Substitutions in a minibinder against a hemerythrin domain-containing protein

The starting design was an 84-residue minibinder that laid its third and fourth helices against a helical face of the target, a hemerythrin domain-containing protein from Pseudomonadota. Every structure and outcome here was computed, and none rests on a binding measurement.

Target sequence: MPNRVQWEPSFSVGHAILDDQHQHILALCNVLADHCASNDGAGDDAKFQETFDQLMAFAREHFAAEEALLVDCAYPEIEDSRHEYEEFSYLAAEIVTPENFDKLELQRFLALWWVGHILGAAKQQGPYLTA

Starting binder: MSPLLRSKIERILRAVREEAPDASDEDFQLVARRIRQVLDDNPGPPTYPVADKIMLVLYRALQLLPEQAYRLRKRVREILFGDN

A model of the two together, with the target as the first chain:
């Protein structure tokens, strides 16, 4: 079963730009859920791949924006925050290495990882961004 | 395996028990074997890729909630990179 995530007010980190970016990434995870449980033909596979590529590109932009904000406010745990992107990128790459990787596994990982990022690292960062 | 490495493995497994108390004994034993294998296959001082491989074991073997996964990631890093 894919992991669909509804945005909740408790996911807010108190920063409108980061909140918008987090909502967009979660929406992309939900779009992937629409295309990973199907056993139909190339159309769903193409949409899945297109959406995954969009999510990876947007994640890169999100972490660049996040890092810039954290540098500006001298966030004390910035090295842990920098590794957020490295962990995400590495784990996603490991899952998609097989030619016939498990789309459901990938979608579940993406949803789990991003909610965890929001509720963990991003929540810890929020107070520094509004101080 | 060295006493330091054994101690780190035991501490990581304790963290898994604490953060994922609902994991079955079978899933926990699989995690334990896989974490040992990761560390055996990657001798020398721990690196971020080694910590990430351990987290992949946890993501695949356990039904983690997002906050459990985030907390385990921090604890795994602290244990692996800590002085002992």
């Amino acid at each position: 079963m894919p992991n669909r995530v509804q945005w909740e007010p408790s996911f807010s980190v108190g920063h409108a730009i980061l909140d918008d970016q987090h909502q967009h990434i979660l929406a992309l995870c939900n779009v992937l859920a629409d295309h990973c449980a199907s056993n139909d033909g190339a159309g769903d596979d193409a949409k899945f791949q297109e959406t995954f590529d969009q999510l990876m590109a947007f994640a890169r932009e999100h972490f660049a924006a996040e890092e810039a904000l954290l540098v500006d406010c001298a966030y004390p745990e910035i090295e842990d925050s920098r590794h957020e992107y490295e962990e995400f990128s590495y784990l996603a790459a490991e899952i998609v290495t097989p030619e016939n990787f498990d789309k459901l596994e990938l979608q579940r990982f993406l949803a789990l990882w991003w909610v965890g990022h929001i509720l963990g690292a991003a929540k810890q960062q929020g107070p520094y961004l509004t101080a | 395996m060295s006493p330091l490495l054994r101690s780190k493995i035991e501490r990581i497994l304790r963290a898994v028990r604490e953060e994922a108390p609902d994991a079955s004994d079978e899933d926990f034993q699989l995690v334990a074997r896989r974490i040992r294998q990761v560390l055996d296959d990657n001798p020398g001082p721990p690196t971020y890729p080694v910590a990430d491989k351990i987290m992949l074991v946890l993501y695949r073997a356990l039904q983690l909630l997002p906050e459990q996964a985030y907390r385990l990631r921090k604890r795994v890093r602290e244990i692996l990179f800590g002085d002992n």

On the binder's third helix, Y48 touched target H83, D52 and K53 lay against target Y90, and D52 also sat near target E87. Binder L56 and Y59 covered a hydrophobic patch including target L91, I95, F109 and L112, while binder R60 paired with target E105. On the fourth helix, P66, E67 and Y70 followed the target from L112 to Q124, and R73 formed salt bridges with target E84 and E87. Substitutions below are all in the binder, and each trial was compared with the running best, initially this design.

Trial 1, P66->R, was predicted to diminish binding. Proline had rested on target L112 and V115. Arginine kept V115 and reached target F11 and E8, forming a salt bridge with the latter, but left L112. A compact nonpolar residue may suit this spot better than a long charged one.

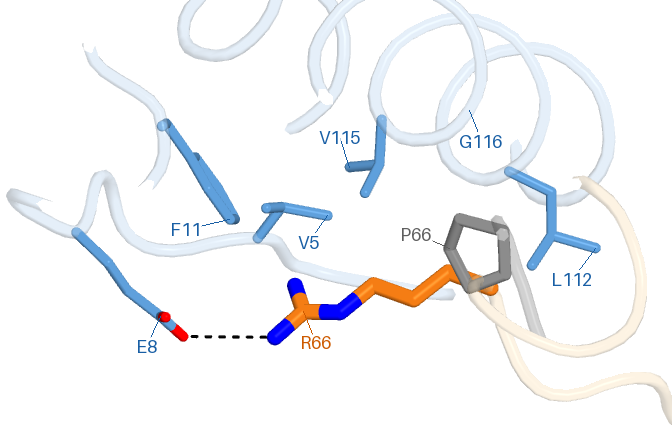
P66->R near target E8, F11, L112 and V115, with the old side chain gray, the new one orange and target residues blue. These views use one predicted model apiece and draw its polar contacts as dashes; the discussion ignores those that don't recur across predictions.

In trial 2, R60->V gave a predicted loss. Valine still touched target E105 but had no charge to pair with it, a likely cost. Binder Y59 also slipped off target L91, and binder Y70 lost its hydrogen bond to target Q124.

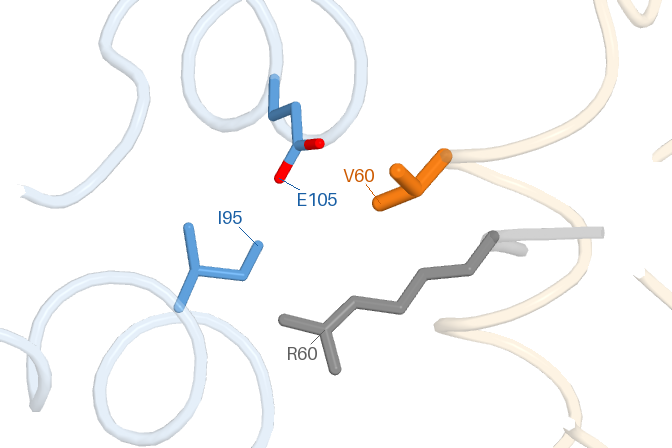
R60->V beside target I95 and E105.

Trial 3, Y59->K + R77->E, was predicted to be severely damaging. Tyrosine had covered target L91, F109 and L112, while arginine had only grazed target D80, H83 and E87. The variant could not be placed reliably, so its contacts were unknown. A charge on the hydrophobic patch and an acid near other acids were both plausible liabilities.

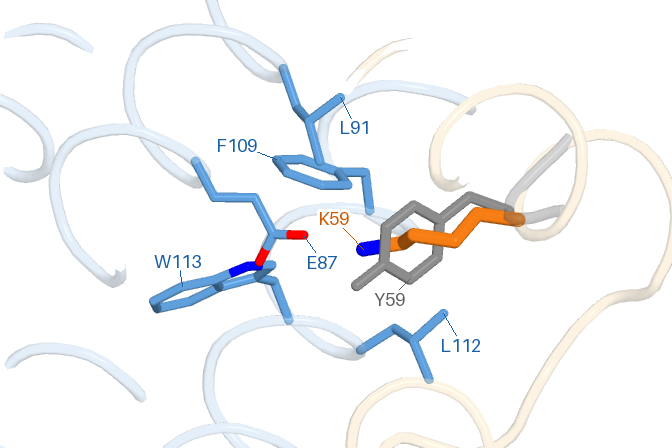
Y59->K near target L91, F109 and L112, with the variant overlaid on the earlier design's pose.

Trial 4 combined L56->V + E67->H, for a predicted loss. The shorter valine touched target Y90, L91 and E94 but no longer reached I95, and histidine gave up the glutamate's contact with target L119. Either change could have been responsible.

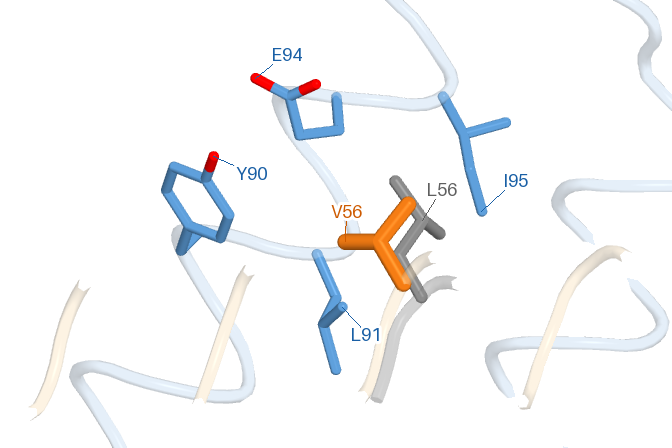
L56->V among target Y90, L91, E94 and I95.

Trial 5, Y48->H + P49->K, was predicted to boost binding. Histidine stayed against target H83 and added a hydrogen bond to it. Lysine lay on target Y90, whereas proline had made no lasting contact. Both additions may have helped, even though binder Y70 lost its bond to target Q124. This variant became the running best.

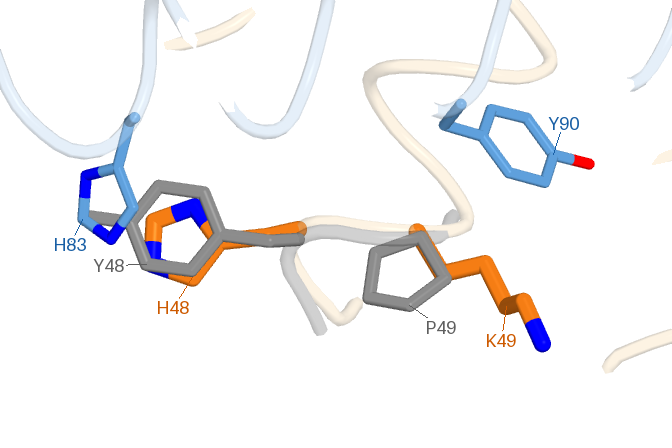
Y48->H + P49->K with target H83 and Y90.

For trial 6, D52->F + L64->G, the result was a predicted loss. Phenylalanine kept the aspartate's contacts with target E87 and Y90 and added E86. Loop position 64 only brushed target L112 as either leucine or glycine, and binder R60 lost its packing against target E105. These contacts did not reveal which substitution was costly.

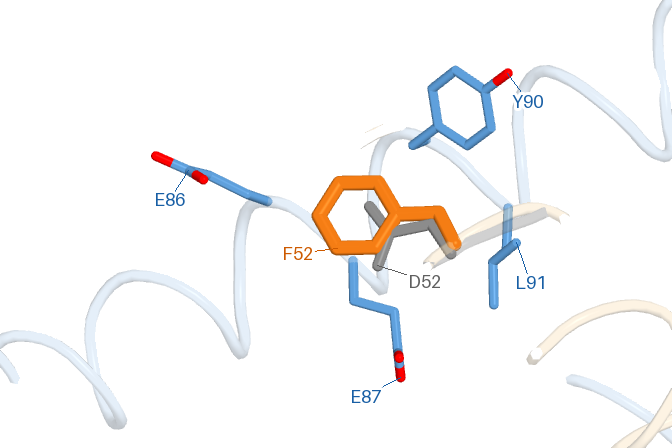
D52->F beside target E86, E87, Y90 and L91.

Q63->W, in trial 7, was predicted to diminish binding. The loop glutamine had hydrogen-bonded to target R108, whereas tryptophan merely rested against it. Added bulk apparently did not make up for the polar interaction.

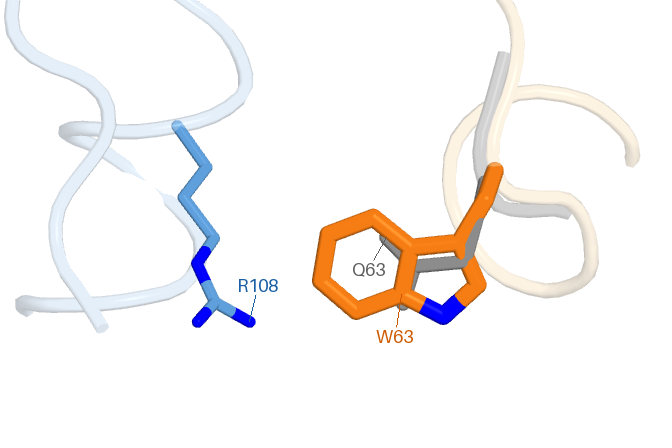
Q63->W next to target R108.

Trial 8, R60->K, came out as a predicted loss. Lysine kept both the packing and the salt bridge with target E105, so the contacts offered no explanation. Arginine's longer reach and broader charged group may fit this glutamate better.

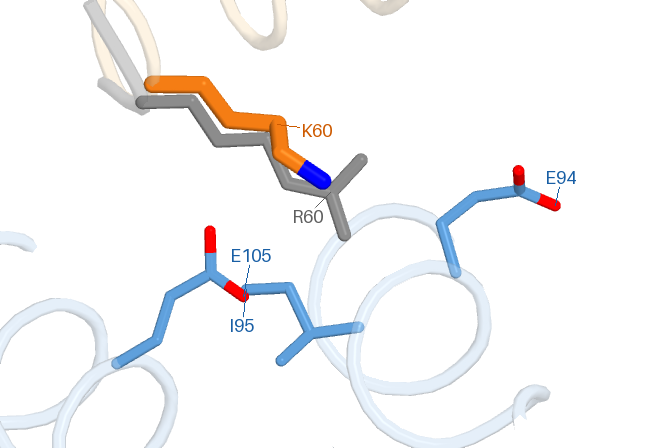
R60->K with target E94, I95 and E105.

Trial 9 tried R60->N, which was predicted to diminish binding sharply. Asparagine touched target E105 and hydrogen-bonded to it, but a short neutral amide was evidently a poor replacement for arginine and its salt bridge.

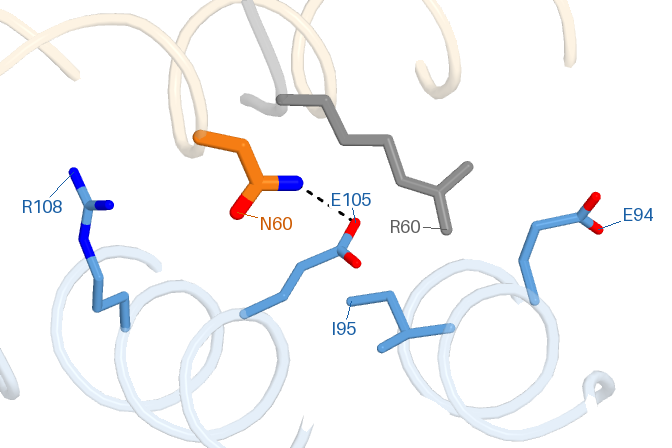
R60->N near target E105 and R108.

In trial 10, L56->F was predicted to be damaging. Phenylalanine retained the leucine's contacts with target L91 and I95 and added E94, while binder R60 stopped packing against target E105. The larger ring may have disturbed the fit one helical turn away.

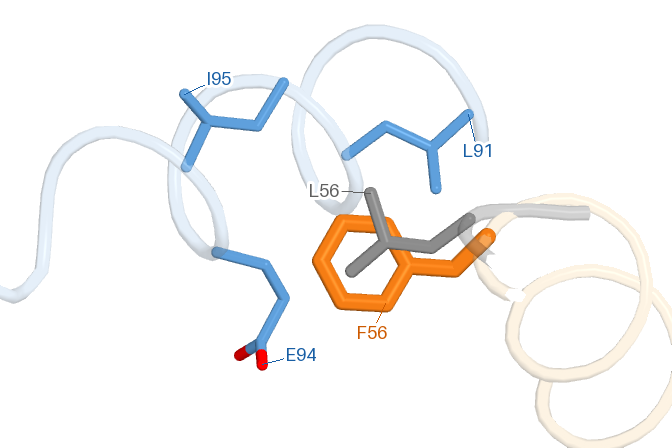
L56->F against target L91, E94 and I95.

Trial 11, D52->F alone, produced a large predicted gain. Aspartate had held a negative charge close to target E87. Phenylalanine removed that charge and spread across target E86, E87 and Y90, so relief of repulsion and broader packing probably both contributed. Binder Y70 also gained contacts with target A121 and Q124, and binder R73 with target W113. The variant became the running best, and the contrast with trial 6 pointed to L64->G as the liability there.

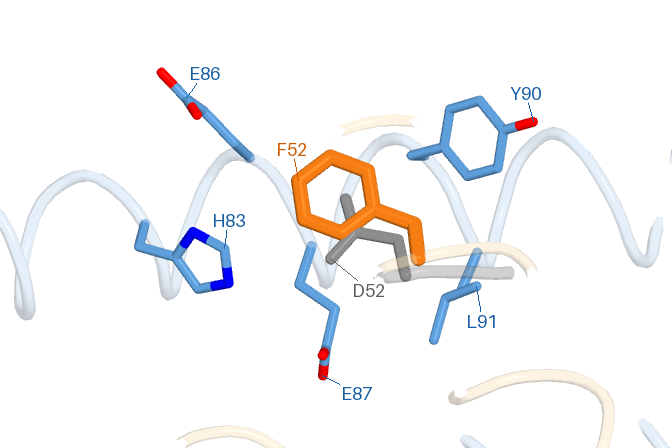
D52->F with target H83, E86, E87 and Y90.

Trial 12, F52->Y + M55->G, was predicted to be tolerated, with no clear change. Tyrosine kept the ring's packing and added hydrogen bonds to target H83 and E86, while glycine gave up methionine's contact with target E87. The effects may have cancelled, or both may have been small. The running best kept F52 and M55.

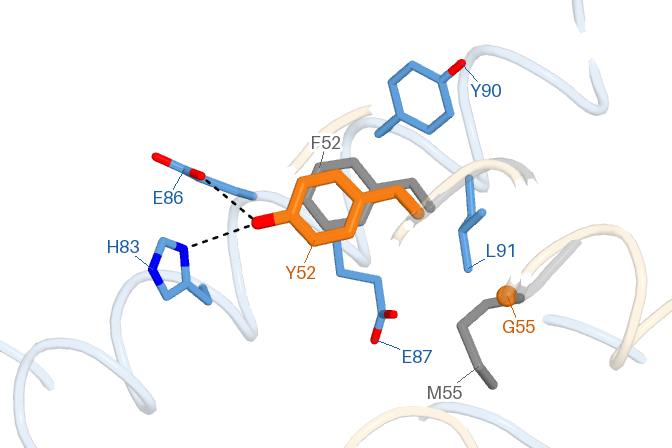
F52->Y + M55->G near target H83, E86, E87 and Y90.

With R60->L, trial 13 showed a large predicted loss. Leucine touched target E105 without a salt bridge, again suggesting that nonpolar contact could not replace arginine. Farther away, binder K74 and R77 lost the salt bridges they made with target D80 in the running best.

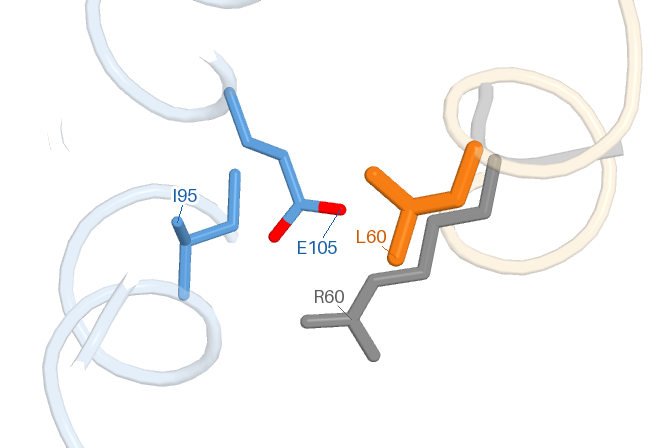
R60->L beside target I95 and E105.

Trial 14, F52->K + R60->Y, was predicted to be strongly damaging. Lysine touched target E86, E87 and Y90 as the ring had, but formed no salt bridge with either acid. Tyrosine lay on target I95 and E105 without arginine's charge pairing, and the bridges to target D80 disappeared. Given the earlier results at position 60, the lysine could not be blamed on this evidence.

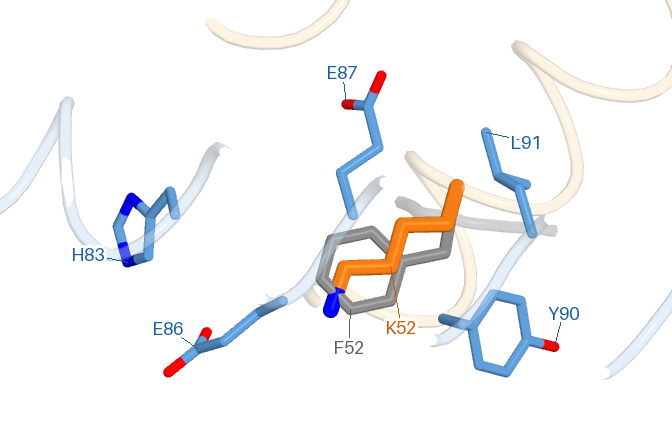
F52->K among target H83, E86, E87 and Y90.

A large predicted loss followed Y59->M + L65->Y in trial 15. Methionine kept target F109 and L112 but missed L91, and loop position 65 only skimmed target L112 before and after. Binder Y70 also lost target A121 and Q124. Thinner coverage of the hydrophobic patch was a plausible cause, though the loop substitution may have mattered too.

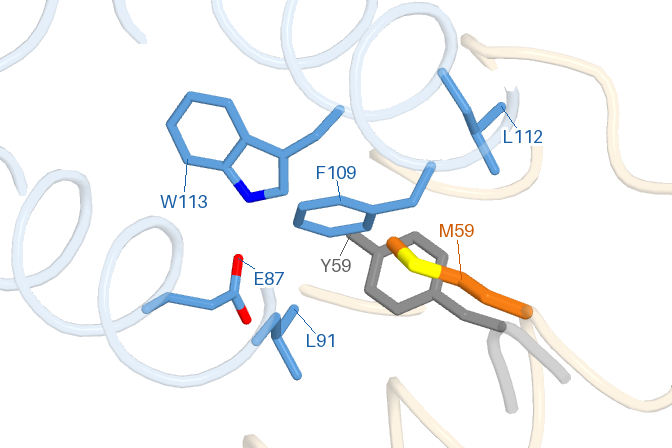
Y59->M near target L91, F109 and L112.

Trial 16, F52->E, was predicted to diminish binding greatly. Glutamate still touched target E87 and Y90 but lost E86, and it returned a negative charge to an acidic surface. Like the original aspartate, it probably suffered from repulsion and the absence of a ring.

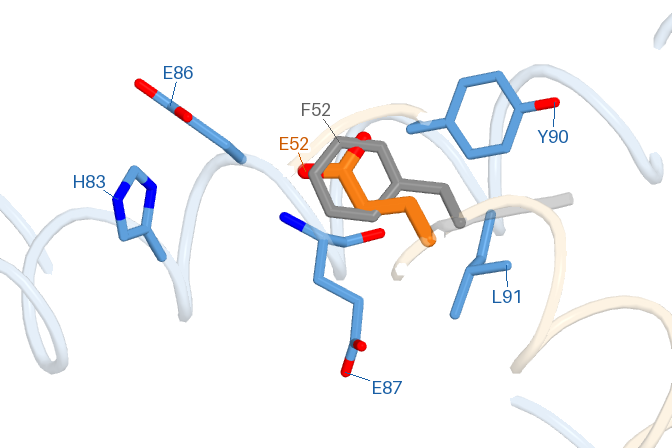
F52->E beside target E86, E87 and Y90.

Trial 17, L64->D, gave a large predicted loss. Leucine had only grazed target L112 and aspartate made no consistent target contact, so direct contacts explained little, although the distant bridges to target D80 were lost. Together with the glycine result, this suggested that L64 supports the binder's own loop or the arrangement of its helices.

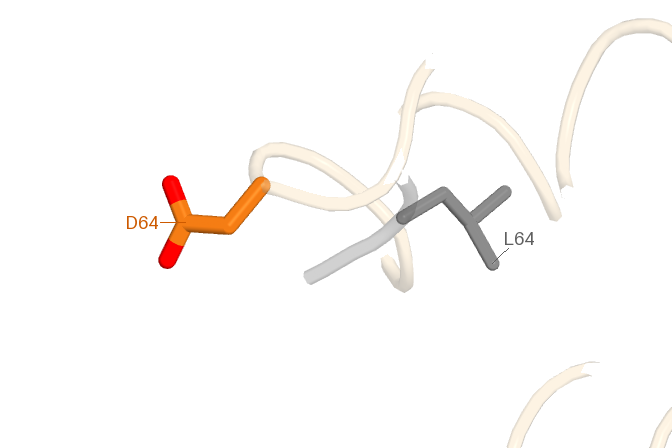
L64->D with the old binder overlaid on the new pose and no target residue close enough to be drawn.

The best design overall came from trial 11 and carried Y48->H + P49->K + D52->F. It showed a large predicted gain over the start, with a confidently modelled interface, although H48 was not among its steady contacts.

Final binder: MSPLLRSKIERILRAVREEAPDASDEDFQLVARRIRQVLDDNPGPPTHKVAFKIMLVLYRALQLLPEQAYRLRKRVREILFGDN

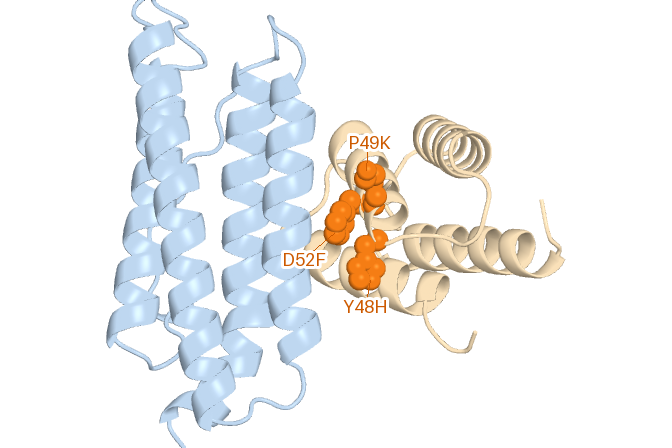
The final complex, with the target pale blue, the binder pale orange and side chains that differ from the start as orange spheres.

For this target, the predictions favored an uncharged aromatic ring at binder position 52, over target E86, E87 and Y90, with K49 and K53 also lying on Y90. They favored L56 and Y59 on the hydrophobic patch around target L91, arginine specifically at 60 for target E105, Q63 over tryptophan beside target R108, and compact P66 on target L112 and V115. Binder Y70 against target G116, G120, A121 and Q124 was never varied, nor were R73 and K74, which with R77 supplied positive charge to target D80, E84 and E87. The changes to avoid, by these predictions, were an acid at 52, a bulkier ring at 56, any of the tested replacements for R60, and glycine or aspartate at 64, a position that mattered despite scarcely meeting the target.